# Shaping a minibinder against a charged Nudix hydrolase surface

This site on a Nudix hydrolase domain-containing protein from Euryarchaeota posed a problem of competing with water. Its helices and loops were lined with glutamates, aspartates and arginines, with few nonpolar side chains among them. A binder covering such groups has to replace the hydrogen bonds they give up to solvent.

Target sequence: MESYNKRIPEDRYTEFLKCMPQVSVELFLVDDGKVLLAKRVNKPLRGEWFWPGGRLYRGEKLEEAVHRIAREELSIEVKIEEQLGVYSHFWNESPFENVESVHTVNIVYRVRPVEDVKNINLDDQHEDYKFISEIEPGLHKYVKRYMNDSGIFD

Starting minibinder, 65 residues: VRPGEDVYAGPAKFSSESDREAESAAFRAALAEARARNPDGKRKLRIRLRRDEDGDLFYEYTLRN

Structure prediction before any mutation:
């Protein structure tokens, strides 16, 4: 089985989303005690700050997905420090008109950059990024939960 | 294909996704080339792992205005 899987046709993918939870991998990227957030351009949470992440492909190992996402979404190499946890997200919206809701199972990895974060270049899924040193009150509940559970700002 | 978008193949190819060192080296080589073509950083970079017609892996990148 090839681990770098091509995207499946949209009609197959949307049918999967309607009846199965999607496994996703998320990057809790920490540099100098600060956490990376990126501003989303797509639903769910269009225009809101969230960390980078994406679909786990069939045949892809978890750590391969971490490196793929870092390379493709941030244009950097990272080192995996730990798996922080596994969380369900329940969304009442999706990027597809025929999909009303999405359930993702998100495997969250703490990672650190192995190069200067000035070298980050976002792909077109995000319009901006920032590093935060404290939990800001306007952040989405899932973002706040991970930061609290990680203890990064304790 | 968008106006003002240029697509390039990175300079290194490798045969197996299990060869972590070859994949990292190919990524770094493609990224270095992309940065050299965009020295002021004003163009948007997208970089993706691809497979060619012979079954070899490489990083493809685009630079967009």
């Amino acid at each position: 089985m090839e681990s770098y899987n091509k995207r499946i046709p949209e009609d197959r993918y949307t049918e999967f989303l309607k009846c199965m939870p999607q496994v996703s991998v998320e990057l809790f990227l920490v540099d100098d005690g600060k956490v990376l957030l990126a501003k989303r351009v797509n639903k769910p949470l269009r225009g809101e700050w969230f960390w980078p992440g994406g679909r786990l492909y069939r045949g892809e190992k978890l750590e391969e997905a971490v490196h793929r996402i870092a390379r493709e979404e941030l244009s950097i190499e990272v080192k995996i420090e730990e798996q922080l946890g596994v969380y369900s997200h329940f969304w009442n919206e999706s990027p597809f008109e025929n999909v009303e809701s999405v359930h993702t199972v998100n495997i969250v990895y703490r990672v650190r950059p192995v190069e200067d974060v000035k070298n980050i270049n976002l792909d077109d899924q995000h319009e901006d990024y920032k590093f935060i040193s404290e939990i800001e009150p306007g952040l989405h509940k899932y973002v706040k939960r991970y930061m609290n559970d990680s203890g990064i700002f304790d | 294909v968008r106006p003002g978008e240029d697509v390039y193949a990175g300079p290194a190819k490798f045969s197996s996704e299990s060869d972590r060192e070859a994949e990292s080296a190919a990524f770094r080589a493609a990224l270095a080339e992309a940065r050299a073509r965009n020295p002021d950083g004003k163009r948007k970079l997208r970089i993706r792992l691809r497979r060619d017609e012979d079954g070899d892996l490489f990083y493809e990148y685009t630079l967009r205005n």

All structures and binding effects described here were computed, and none was measured. Every swap was made on the binder.

## Step 1: S24->F + L31->I + R51->F

The modeled complex suggested that these swaps loosened binding relative to the starting design. On the binder's helix, S24 had hydrogen-bonded to target E77 and L31 had rested against target S75, while R51 on strand 2 had met target Y4. Phenylalanine cannot replace serine's hydrogen bond, but the variant could not be placed reliably, so the cause stayed open.

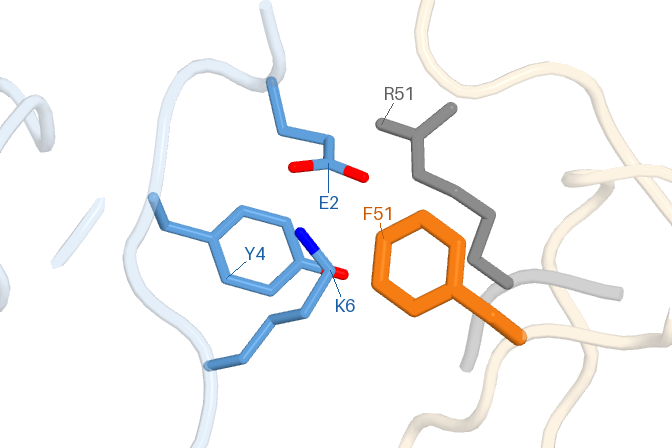
R51->F beside target E2, Y4 and K6, with the old side chain gray, the new one orange and target residues blue. These views use one predicted model apiece and draw its polar contacts as dashes; the description keeps to bonds found in a majority of the models.

## Step 2: E17->A + L31->E + R51->M

This variant was predicted to be less able to bind. The binder's loop residue E17 had hydrogen-bonded to target S3 and the backbone of Y4, which an alanine side chain cannot do. Putting a charge where L31 had met target S75 may also have hurt, though the new geometry was uncertain.

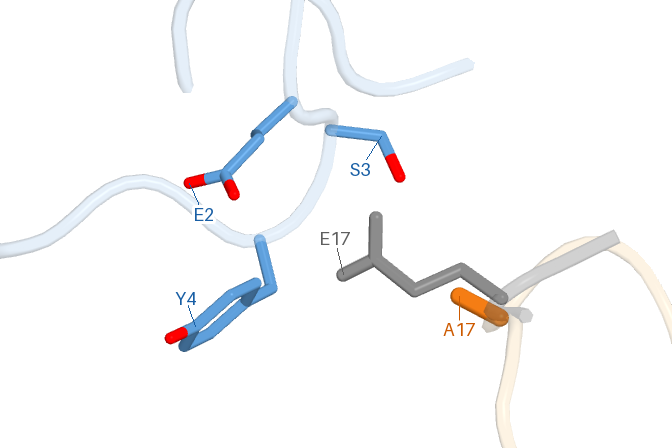
E17->A, laid onto the earlier pose, near target E2, S3 and Y4.

## Step 3: E17->Q + R28->G + K44->H

Predicted affinity roughly matched the running best, and the swaps were not kept. Binder R28 had only grazed target E77, as K44 had target N121 and L122. No dependable pose emerged, but the result hinted that E17's negative charge was dispensable.

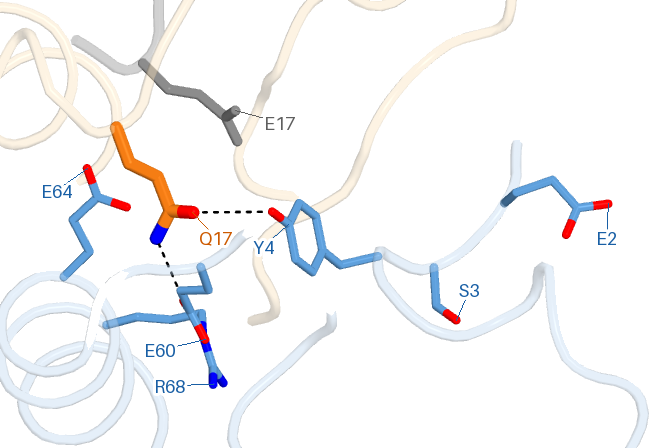
E17->Q with target S3, Y4, E60, E64 and R68.

## Step 4: E23->L + F27->Q + L31->V

Computed binding dropped. Binder E23 had formed a salt bridge with target R71, and F27 had lain across target R71, S75, I76 and E77. Losing the charge, the ring or some of L31's reach could each explain the drop, and the variant's placement was too doubtful to separate them.

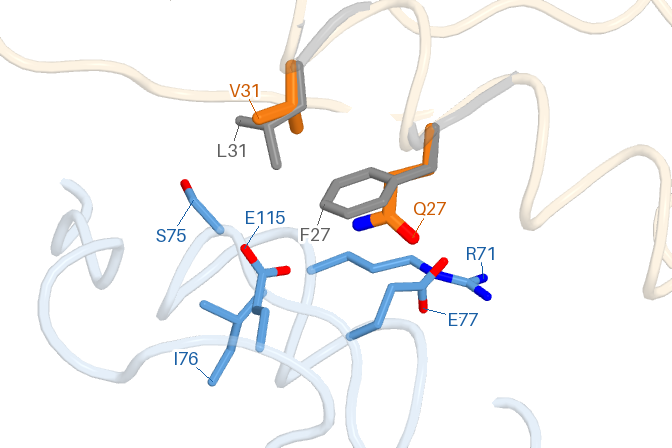
F27->Q + L31->V, laid onto the earlier pose, with target R71, S75, I76 and E77.

## Step 5: F27->Y + L31->N + R43->Q

Modeling suggested looser binding, without settling on a pose. Binder R43 had scarcely reached target N121, whereas F27 and L31 had both covered target S75. Making that pair more polar plausibly raised the cost of burying it.

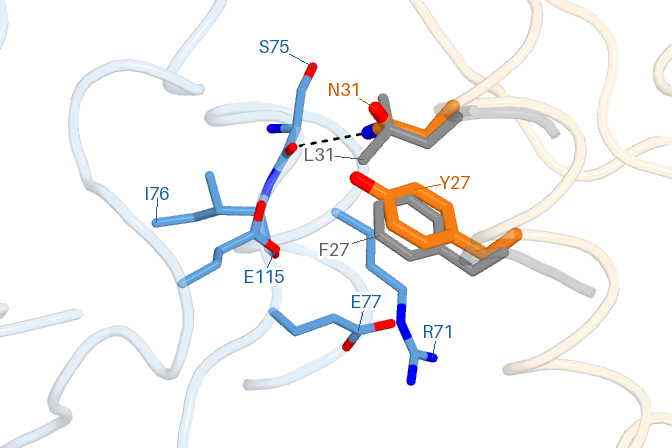
F27->Y + L31->N beside target R71, S75, I76 and E77.

## Step 6: R28->H + I47->D + L49->R

These swaps were expected to leave the binder less able to bind. On strand 2, I47 had brushed target R71, E72 and S75, and L49 had leaned on target Y4. Charging both nonpolar positions may have disturbed the interface or the binder's own fold, but no trustworthy structure showed which.

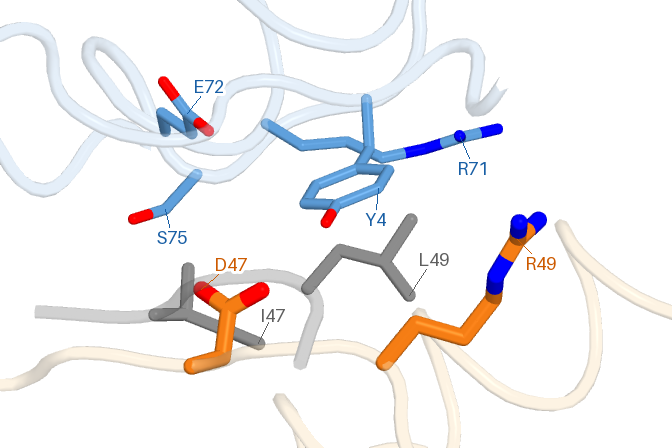
I47->D + L49->R with target Y4, R71, E72 and S75.

## Step 7: E17->P + I47->F + R51->K

Modeled affinity was about equal to the running best, which stayed in place. Proline cannot make E17's hydrogen bonds to target S3 and Y4, so those bonds were perhaps worth little. Compensation by the other swaps remained possible, and the pose was unresolved.

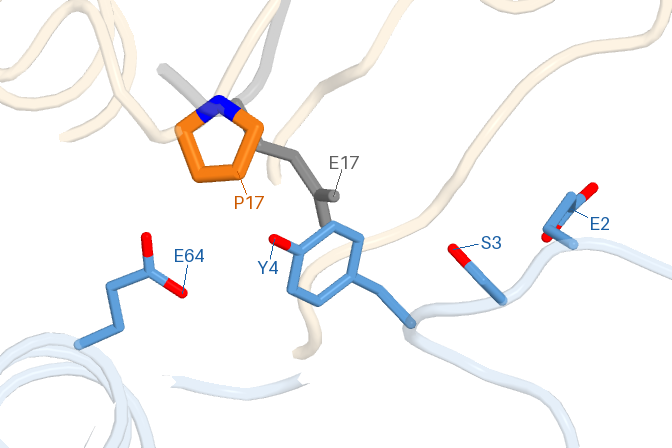
E17->P near target E2, S3, Y4 and E64.

## Step 8: F27->Q + R35->L + K44->N

Predicted binding fell, and the variant had no clear placement. Binder R35 had formed a salt bridge with target E115 and hydrogen-bonded to the backbone of N119, both impossible for a leucine side chain. F27's ring was also gone, as in step 4, so either loss could have contributed.

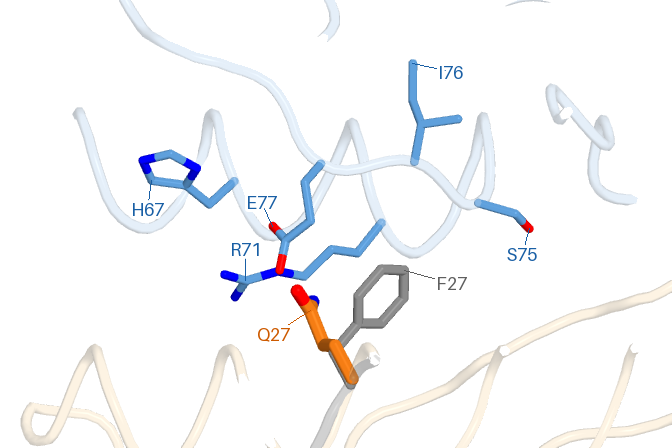
F27->Q, laid onto the earlier pose, among target H67, R71, S75, I76 and E77.

## Step 9: R35->K + L49->P + Y59->D

The model pointed to looser binding, with the new contacts uncertain. Lysine preserved R35's charge, but proline removed a backbone hydrogen-bond donor from strand 2, and aspartate replaced a strand 3 ring that had skimmed target R71. Damage to the binder's sheet was one possible reason.

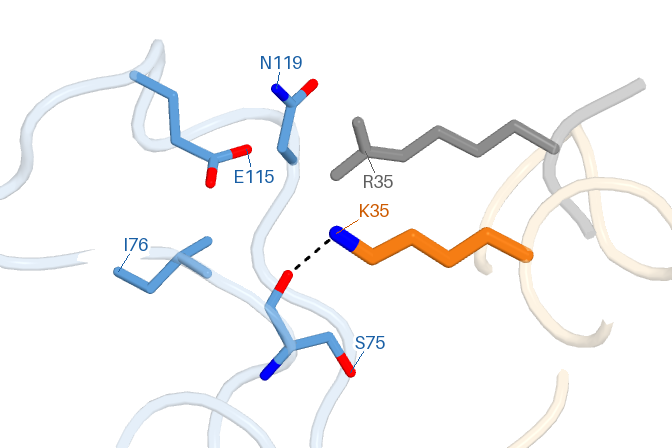
R35->K with target S75, I76, E115 and N119.

## Step 10: E17->R

This swap was predicted to leave the binder far better able to bind, and the variant became the running best. Where glutamate had bonded to target S3 and Y4, arginine formed a salt bridge with target E60, hydrogen-bonded to the backbone of E64 and lay against Y4 and E64. A long, positive side chain apparently suited this acidic patch enough to outweigh the nearby like charges of target R68 and R71.

Elsewhere, binder L49 gained a backbone hydrogen bond to target E72, and binder E23 and Y59 settled against target R71. Binder R35 lost its salt bridge to target E115 and its packing against N119.

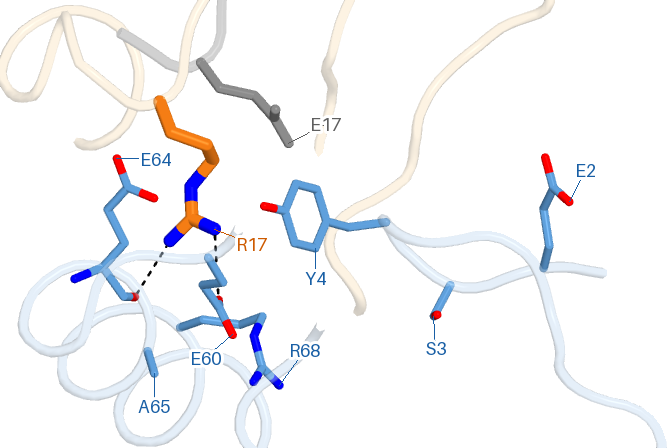
E17->R among target S3, Y4, E60, E64 and R68.

## Step 11: R64->N

Computed affinity approximately matched the running best, and the swap was not kept. Binder R64 had made only marginal contact with target D124, and asparagine found no steady partner. A hydrogen bond from binder Y59 to target R71 also disappeared, seemingly at little cost.

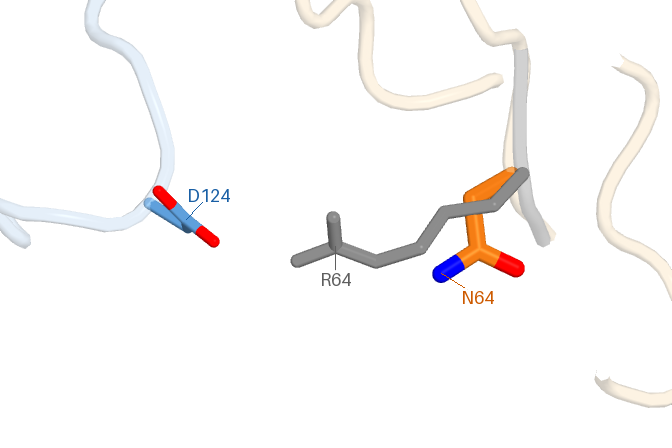
R64->N near target D124.

## Step 12: S24->I + K44->A + L45->K

Predicted binding dropped sharply. Binder I24 touched target E77 but lacked serine's hydrogen bond. K45 hydrogen-bonded to target N121 and, backbone to backbone, to D124, but gave up leucine's packing against N121, while A44 barely reached D124. Binder Y59 also let go of target R71, and R48 stopped packing against target E72. The new contacts apparently failed to repay these losses, though no swap was isolated.

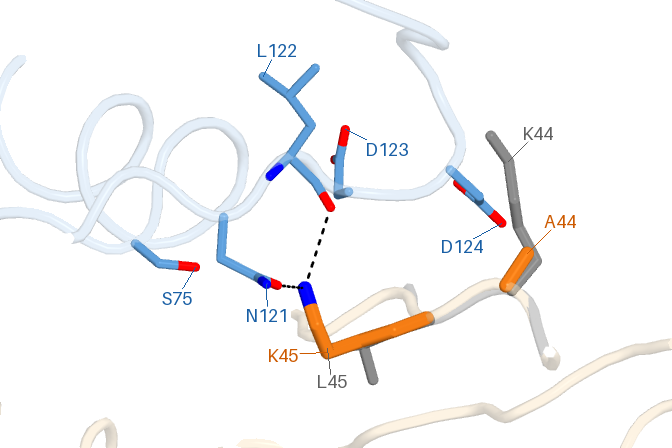
L45->K + K44->A, with the old binder laid onto the new pose, beside target N121, L122, D123 and D124.

## Step 13: R50->H

The modeled complex suggested that this swap loosened binding. Locally, it merely traded a glancing contact with target Y4 for one with K6. However, the binder shifted, and R17 lost its hold on target Y4, E60 and the E64 backbone. That probably outweighed gains such as a salt bridge from binder R2 to target D124. The local contacts did not explain the shift.

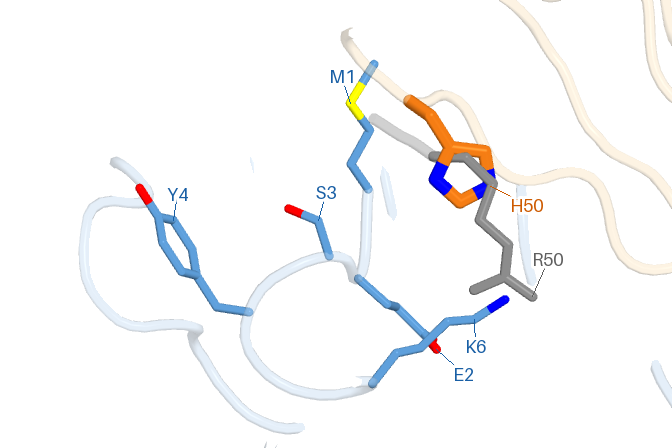
R50->H with target M1, E2, S3, Y4 and K6.

## Step 14: R28->Y + R35->Y + R64->H

This variant was expected to be far less able to bind, and its pose was unreliable. Binder R35 had hydrogen-bonded to the backbone of target N119, while R28 and R64 had been peripheral. Losing that bond, adding bulky rings or shedding positive charge near an acidic surface could all have mattered.

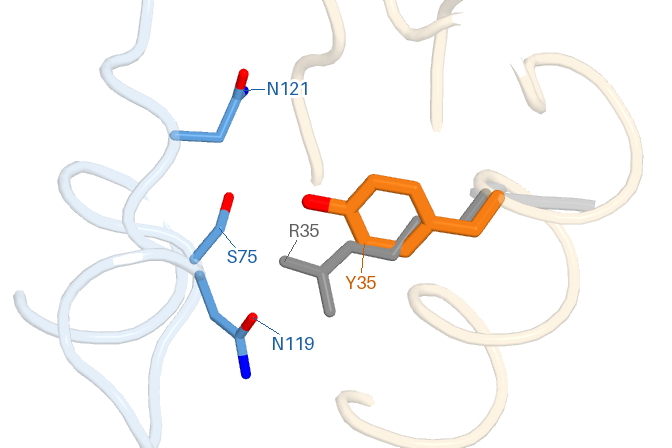
R35->Y, laid onto the earlier pose, near target S75, N119 and N121.

## Step 15: L45->F + R46->Q + I47->V

Predicted affinity increased, and these swaps joined E17->R in the running best. Binder F45 retained the packing and backbone hydrogen bond with target N121. Q46 exchanged a salt bridge with target D124 for a hydrogen bond to its backbone and packing against D123 and D124. V47 stayed marginal, and binder Y59 lost its hydrogen bond to target R71. A closer fit along the target loop may explain the gain, which belonged to the swaps jointly.

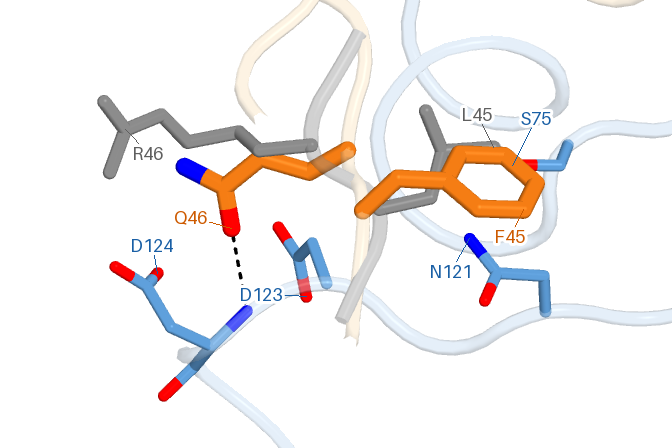
L45->F + R46->Q beside target S75, N121, D123 and D124.

## Step 16: R17->L + E23->S + F45->L

Computed binding fell steeply, with no credible pose. Leucine could not reproduce R17's polar bonds to target E60 and E64, and serine could not supply E23's salt bridge to target R71. These seemed likelier causes than F45->L, since leucine had earlier made the same contacts with target N121.

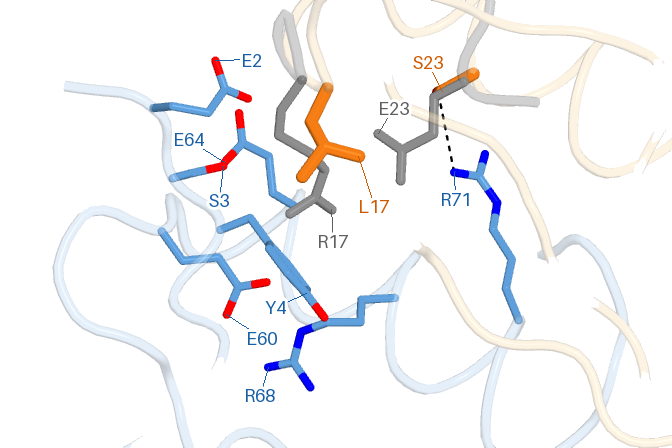
R17->L + E23->S, laid onto the earlier pose, with target Y4, E60, E64, R68 and R71.

## The final design and what the target favored

The best design came from step 15 and carried E17->R + L45->F + R46->Q + I47->V. It was predicted to bind far better than the start, with a confidently modeled interface.

Final sequence: VRPGEDVYAGPAKFSSRSDREAESAAFRAALAEARARNPDGKRKFQVRLRRDEDGDLFYEYTLRN

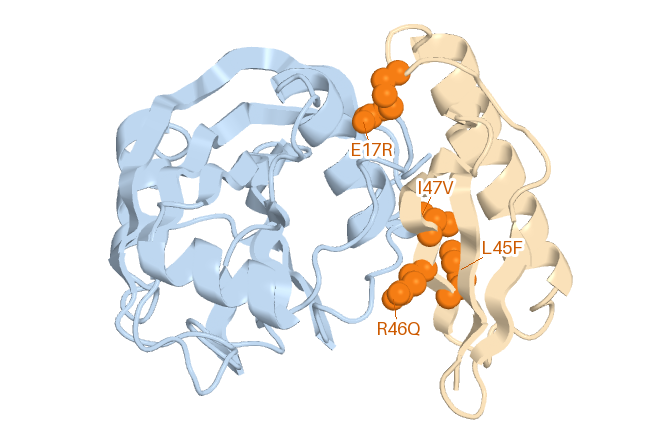
The final complex, with the target pale blue, the binder pale orange and side chains that differ from the start as orange spheres.

The predictions most clearly favored arginine at binder position 17, reaching target E60 and E64. It was the only gain traced to a single swap. Along the binder's helix, the favored design paired R20 with target E63 and E23 with target R71, offered S24's hydroxyl to target E77, and laid nonpolar F27 and L31 over target S75.

On strand 2, the predictions favored a bulky nonpolar residue at 45 against target N121, glutamine at 46 against target D123 and D124, and arginine at 48 pairing with both aspartates. Binder L49 added a backbone bond to target E72 and packed against R68, while binder Y59 leaned on target R71.

The predictions disfavored variants with more polar residues at 27 or 31, large nonpolar ones at 24, charges at 45, 47 or 49, or proline at 49, though all of these came in combinations. Histidine at 50 lowered predicted binding by itself, a warning that even a lightly touching residue can move the whole binder.